# Design review: an antibody Fv against a Bacteroidota protein-tyrosine-phosphatase

Target, a protein-tyrosine-phosphatase from Bacteroidota: MKESKIRLLFVCTINRMRSATAHTIFEEDNRFDVKSAGTSAHANNVLNDEMLKWADTIVVMEKSHRNFIQKNYREIYNSKKIICLYIKDEYDYMQPELIAILKERMDDILMKGLLS

Starting Fv, numbered sequentially along each chain: VH: QVQLQQSDAELVKPGASVKISCKASGYISTTDNLHWVKQKPEQGLEWIGYINTNSGSTKYNEKFKGKATLTADKSSSTAYMQLNSLTSEDSAVYFCKMTDQDYWGQGTTLTVSS VL: DIVMTQSQKFMSTSLGNRVSVTCKASQNVGKYVAWFQQKPGQSPKTLIYSASKRASGVPDRFTGSGSGTDFTLTINNVQSEDLAEYFCQQYAWVPVTFGGGTKLEIK

All structures and outcomes here were computed rather than measured, and real binding may differ.

## Step 1: VH Thr31 to Leu, VL Ala92 to Gly

The predicted verdict on these swaps was detrimental. VH Thr31, in CDR-H1, had only grazed target Asn44, and VL Ala92, in CDR-L3, had brushed target Thr13, Thr39 and Ser40. The variant could not be placed reliably, which such light contacts did not explain.

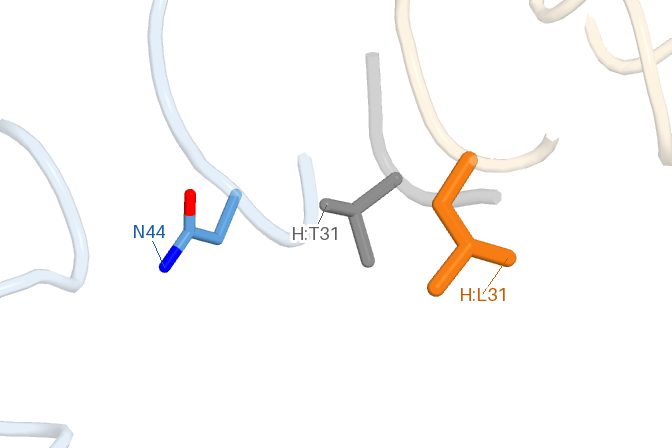
VH Thr31 to Leu overlaid on the earlier pose near target Asn44, with the old side chain gray, the new one orange and target residues blue. Dashes in these pictures mark polar contacts in a single prediction; the text follows the consensus of the predictions, so the two can differ.

## Step 2: VH Thr31 to Arg, VH Thr53 to Leu

The modeled complex suggested that this pair tightened binding, and it replaced the starting design as the incumbent. VH Arg31 lay against target Asn44 and hydrogen-bonded to Asn45, plausibly because its long polar side chain reached farther than threonine. VH position 53, in CDR-H2, made no lasting contact either way, though a contribution could not be excluded.

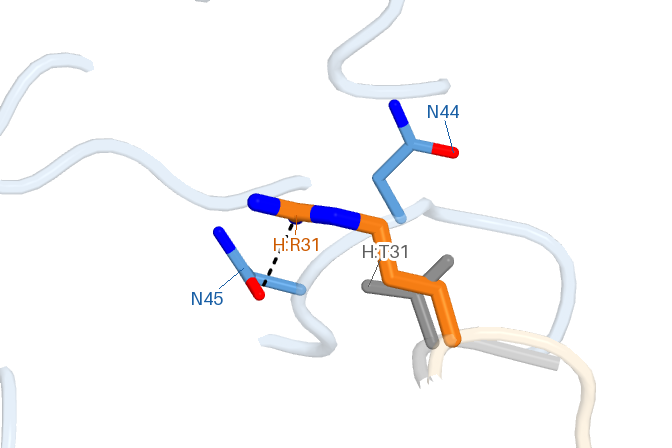
VH Thr31 to Arg, with target Asn44 and Asn45.

## Step 3: VL Trp93 to Ile, VL Val94 to Asp

Once these CDR-L3 swaps were introduced, the predicted interaction weakened sharply. VL Trp93 had covered target Thr39, Ser64, His65 and Phe68, while VL Val94 rested on target Ala41. No dependable pose remained. Losing the broad indole ring was a plausible cause, as was adding a charge.

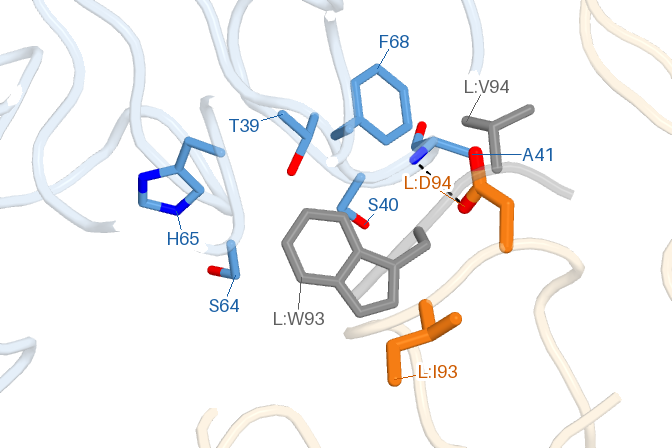
VL Trp93 to Ile and Val94 to Asp, with target Thr39, Ala41, Ser64, His65 and Phe68.

## Step 4: VL Tyr32 to Phe, VL Tyr91 to Phe

The outcome of removing both hydroxyls was a large loss of predicted binding, with no settled pose. VL Tyr32, in CDR-L1, had contacted target Thr13 and Ile14 and hydrogen-bonded to Asp89. VL Tyr91 had met target Ile14 and His42, with a backbone bond to Ser40. Phenylalanine could preserve everything but the Asp89 bond, casting suspicion on VL position 32.

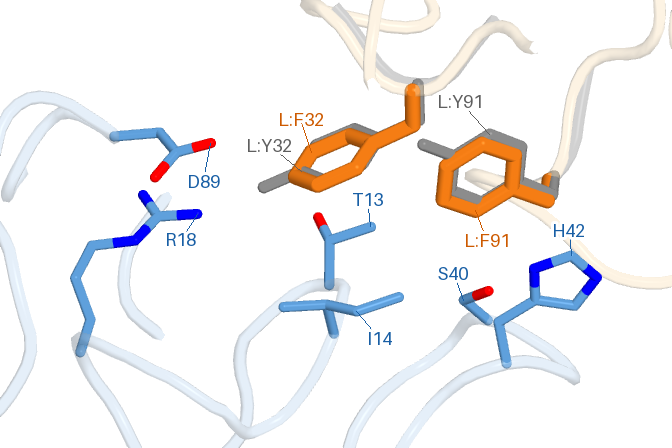
VL Tyr32 and Tyr91 to Phe, with target Thr13, Ile14, Ser40, His42 and Asp89.

## Step 5: VH Arg31 to His, VL Tyr32 to Phe

This entry was a steep predicted regression from the incumbent, and its placement was uncertain. Histidine may have been too short to keep the bond from VH Arg31 to target Asn45, and VL Phe32 again lacked a hydroxyl for target Asp89.

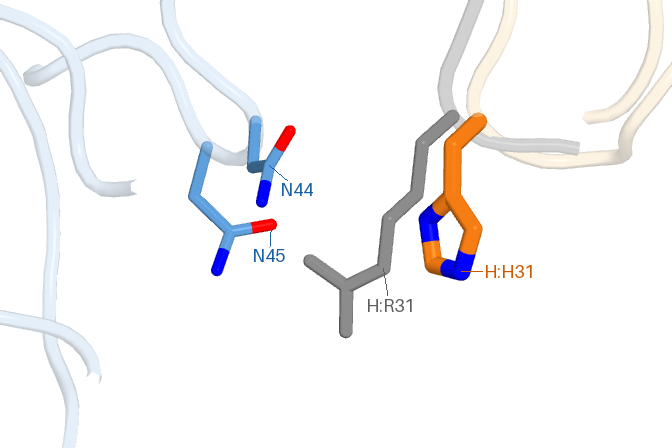
VH Arg31 to His overlaid on the earlier pose, with target Asn44 and Asn45.

## Step 6: VH Lys59 to Pro, VL Tyr91 to Thr

These swaps produced much weaker modeled binding and no trustworthy pose. VH Lys59, in CDR-H2, had hydrogen-bonded to target Tyr73 and the Leu47 backbone, which proline could not do. VL Thr91 lacked the ring that had met target Ile14 and His42. Either loss could have mattered.

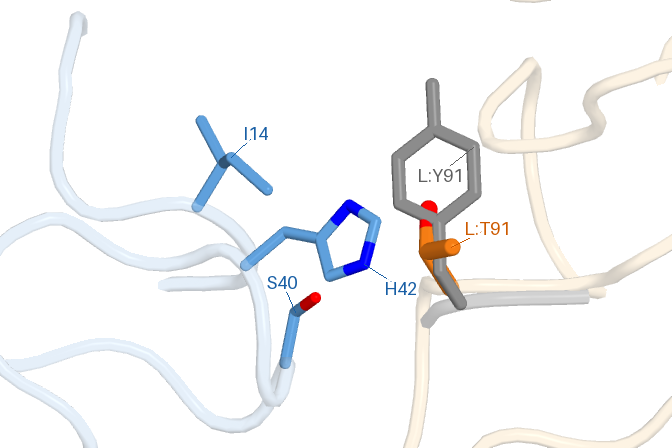
VL Tyr91 to Thr, with target Ile14, Ser40 and His42.

## Step 7: VH Arg31 to Lys, VL Tyr91 to Phe

The computed verdict was inconsequential, so the incumbent stayed. VH Lys31, also long and positive, kept the bond to target Asn45 without the packing against Asn44. VL Phe91 reproduced the tyrosine's contacts. That hydroxyl therefore looked dispensable, further implicating VL Tyr32 to Phe in step 4.

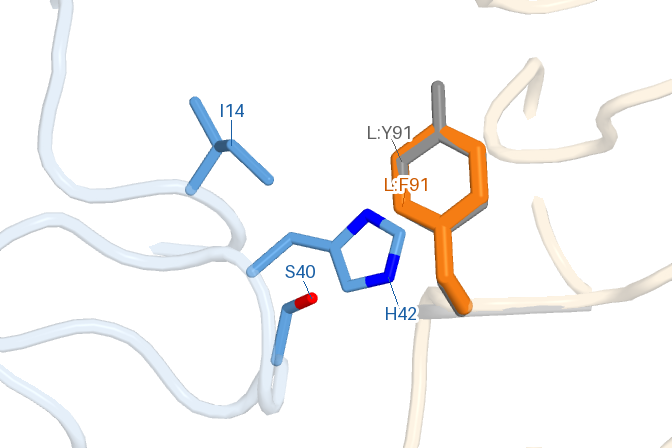
VL Tyr91 to Phe, with target Ile14, Ser40 and His42.

## Step 8: VH Arg31 to Thr, VH Asp32 to Tyr

Modeling suggested that these CDR-H1 swaps loosened binding greatly, leaving the pose unresolved. The arginine that had reached target Asn44 and Asn45 was gone, but the starting design had docked with threonine there. VH Asp32 had no regular target contact, so its replacement may have harmed the loop indirectly.

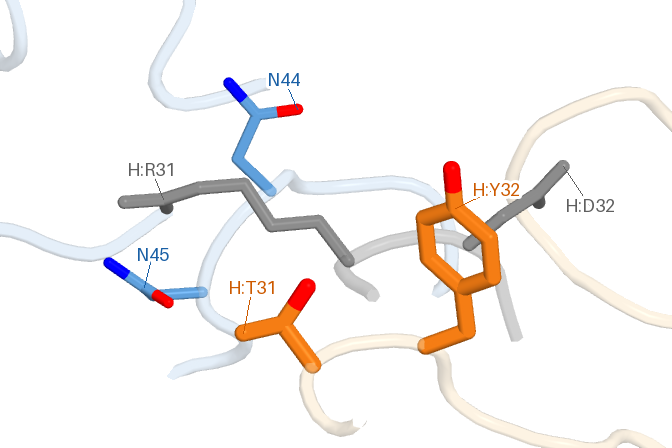
VH Arg31 to Thr and Asp32 to Tyr, with target Asn44 and Asn45.

## Step 9: VH Arg31 to Phe, VL Tyr91 to Leu

With these swaps in place, the predicted interaction weakened severely and no reliable pose emerged. VH Phe31 had no side-chain donor for target Asn45, and branched VL Leu91 may have fitted target Ile14 and His42 less well than a flat ring.

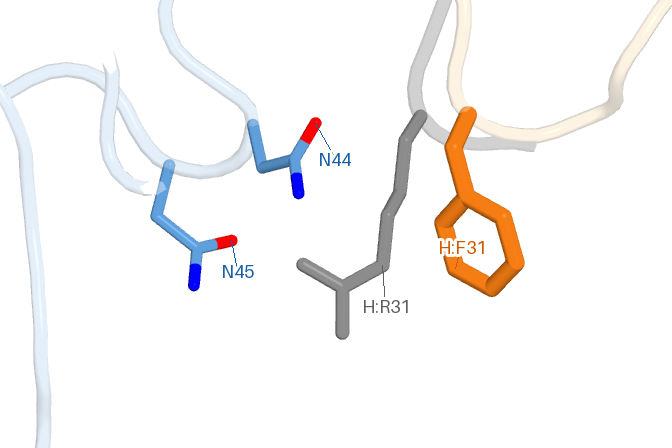
VH Arg31 to Phe overlaid on the earlier pose, with target Asn44 and Asn45.

## Step 10: VL Val94 to Asp, VL Pro95 to Val

The outcome was a gain in predicted binding, and both swaps joined the incumbent. VL position 94 left target Ala41 to lie against Phe68 and form a backbone-to-backbone hydrogen bond with Thr39. VL Trp93 gained a similar bond with target Ala41. Meanwhile VH His35 lost target Ala41, and VH Lys59 lost its bonds to target Leu47 and Tyr73.

VL position 95 had no persistent contact before or after, but removing proline may have let CDR-L3 settle along the target's backbone. VL Asp94 had also appeared in step 3, so its effect seemed to depend on its neighbors.

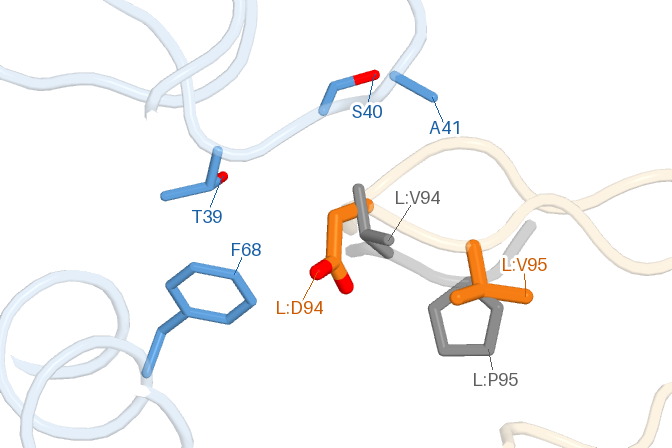
VL Val94 to Asp and Pro95 to Val, with target Thr39, Ser40, Ala41 and Phe68.

## Step 11: VH Ile28 to Thr, VH Tyr50 to Leu

This entry was a predicted improvement and became the incumbent. In CDR-H2, VH Leu50 kept target Ala41 but gave up Val46. VH His35 regained target Ala41 and VH Lys59 settled against target Val46, perhaps because the smaller leucine made room. VH position 28, in CDR-H1, held no consistent contact, and its share was unknown.

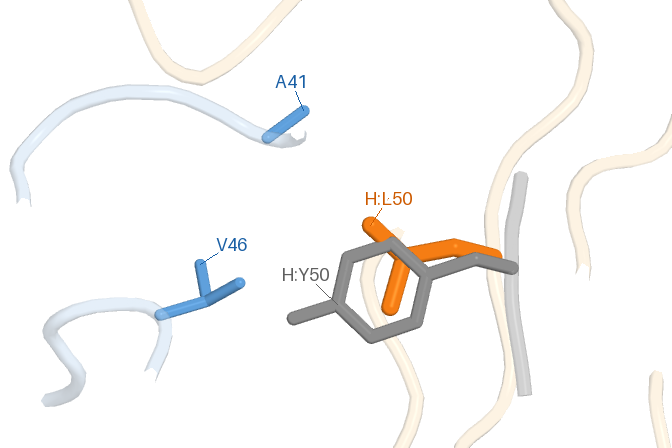
VH Tyr50 to Leu, with target Ala41 and Val46.

## Step 12: VL Tyr91 to Leu, VL Asp94 to Asn

What this pair produced was far weaker predicted binding, without a credible pose. Leucine again removed the ring facing target Ile14 and His42. Asparagine could in principle have kept the backbone bond to target Thr39, making the ring the likelier cause, though the lost charge may have counted.

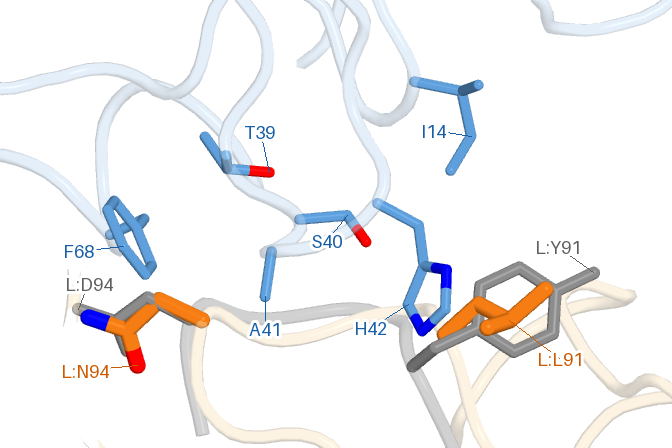
VL Tyr91 to Leu and Asp94 to Asn, with target Ile14, Thr39, His42 and Phe68.

## Step 13: VH Asp100 to Glu, VL Tyr91 to Ser

The predicted verdict was strongly detrimental. VH Glu100 preserved the CDR-H3 salt bridge to target Arg16. VL Ser91 kept target Ser40 and His42, even adding a hydrogen bond to the latter, but lost Ile14. VH Lys59 also left target Val46. The added bond apparently could not replace hydrophobic packing, although the longer glutamate may have carried its own cost.

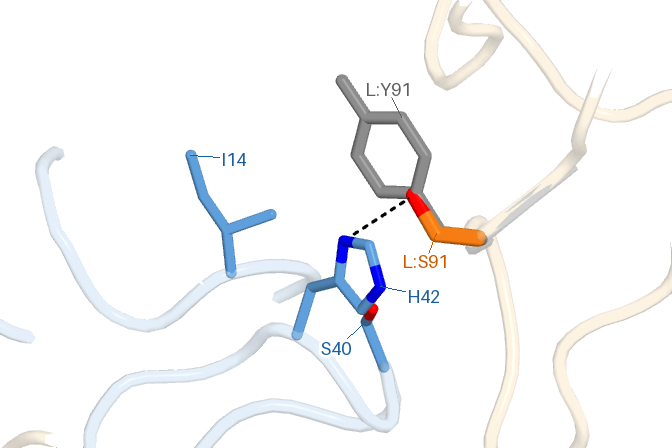
VL Tyr91 to Ser, with target Ile14, Ser40 and His42.

## Step 14: VL Tyr32 to Arg, VL Tyr91 to His

The model suggested much looser binding and could not place this variant securely. In the incumbent, VL Tyr32 hydrogen-bonded to target Arg18 as well as Asp89. Arginine there may have been repelled by target Arg18, while the smaller, more polar VL His91 probably suited target Ile14 poorly.

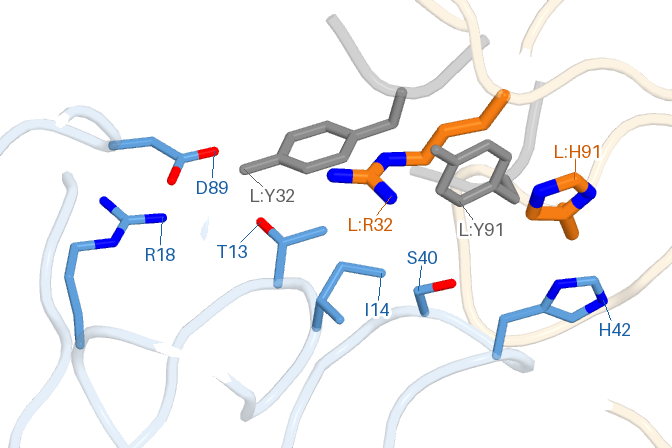
VL Tyr32 to Arg and Tyr91 to His, with target Ile14, Arg18, His42 and Asp89.

## Step 15: VL Tyr32 to Pro, VL Asp94 to Ser

Once these swaps were made, the expected interaction weakened drastically and the pose became uncertain. VL Pro32 offered neither an aromatic ring for target Thr13 and Ile14 nor a hydroxyl for Arg18 and Asp89. VL Ser94 may also have offered target Phe68 less surface.

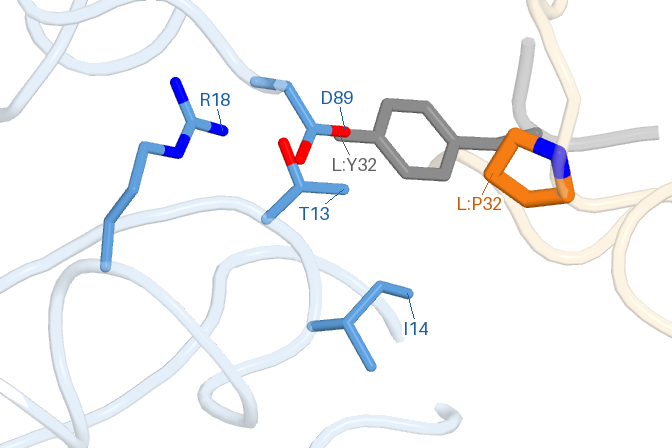
VL Tyr32 to Pro, with target Thr13, Ile14, Arg18 and Asp89.

## The final design and what the predictions favored

The best design came from step 11: VH: QVQLQQSDAELVKPGASVKISCKASGYTSTRDNLHWVKQKPEQGLEWIGLINLNSGSTKYNEKFKGKATLTADKSSSTAYMQLNSLTSEDSAVYFCKMTDQDYWGQGTTLTVSS VL: DIVMTQSQKFMSTSLGNRVSVTCKASQNVGKYVAWFQQKPGQSPKTLIYSASKRASGVPDRFTGSGSGTDFTLTINNVQSEDLAEYFCQQYAWDVVTFGGGTKLEIK

It carried VH Ile28 to Thr, Thr31 to Arg, Tyr50 to Leu and Thr53 to Leu, plus VL Val94 to Asp and Pro95 to Val. Its predicted binding was far better than the start's, with moderate confidence in the interface.

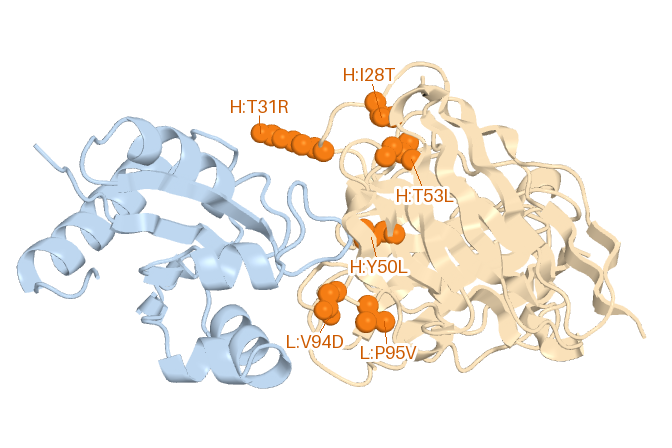
The final complex, with the target pale blue, the binder pale orange and side chains changed from the start as orange spheres.

Because swaps came in pairs, preferences at single positions remained inferences. On VL, the predictions favored tyrosine at 32 for target Arg18 and Asp89, tyrosine or phenylalanine at 91 for target Ile14 and His42, and tryptophan at 93. VL Asp94 with Val95 accompanied backbone pairing to the target loop at Thr39 and Ala41. The final model also showed a VL Ala92 backbone bond to target Thr39 and a VL Lys31 salt bridge to target Asp89.

On VH, they favored a long positive side chain at 31 near target Asn44 and Asn45, although the final model kept only the Asn44 contact. VH Leu50, His35 and Trp47 surrounded target Ala41, VH Thr99 met target His42, and acidic VH Asp100 paired with target Arg16. The predictions argued against replacing VL Tyr32 or Trp93, putting smaller or nonaromatic residues at VL 91, and using short or hydrophobic residues at VH 31.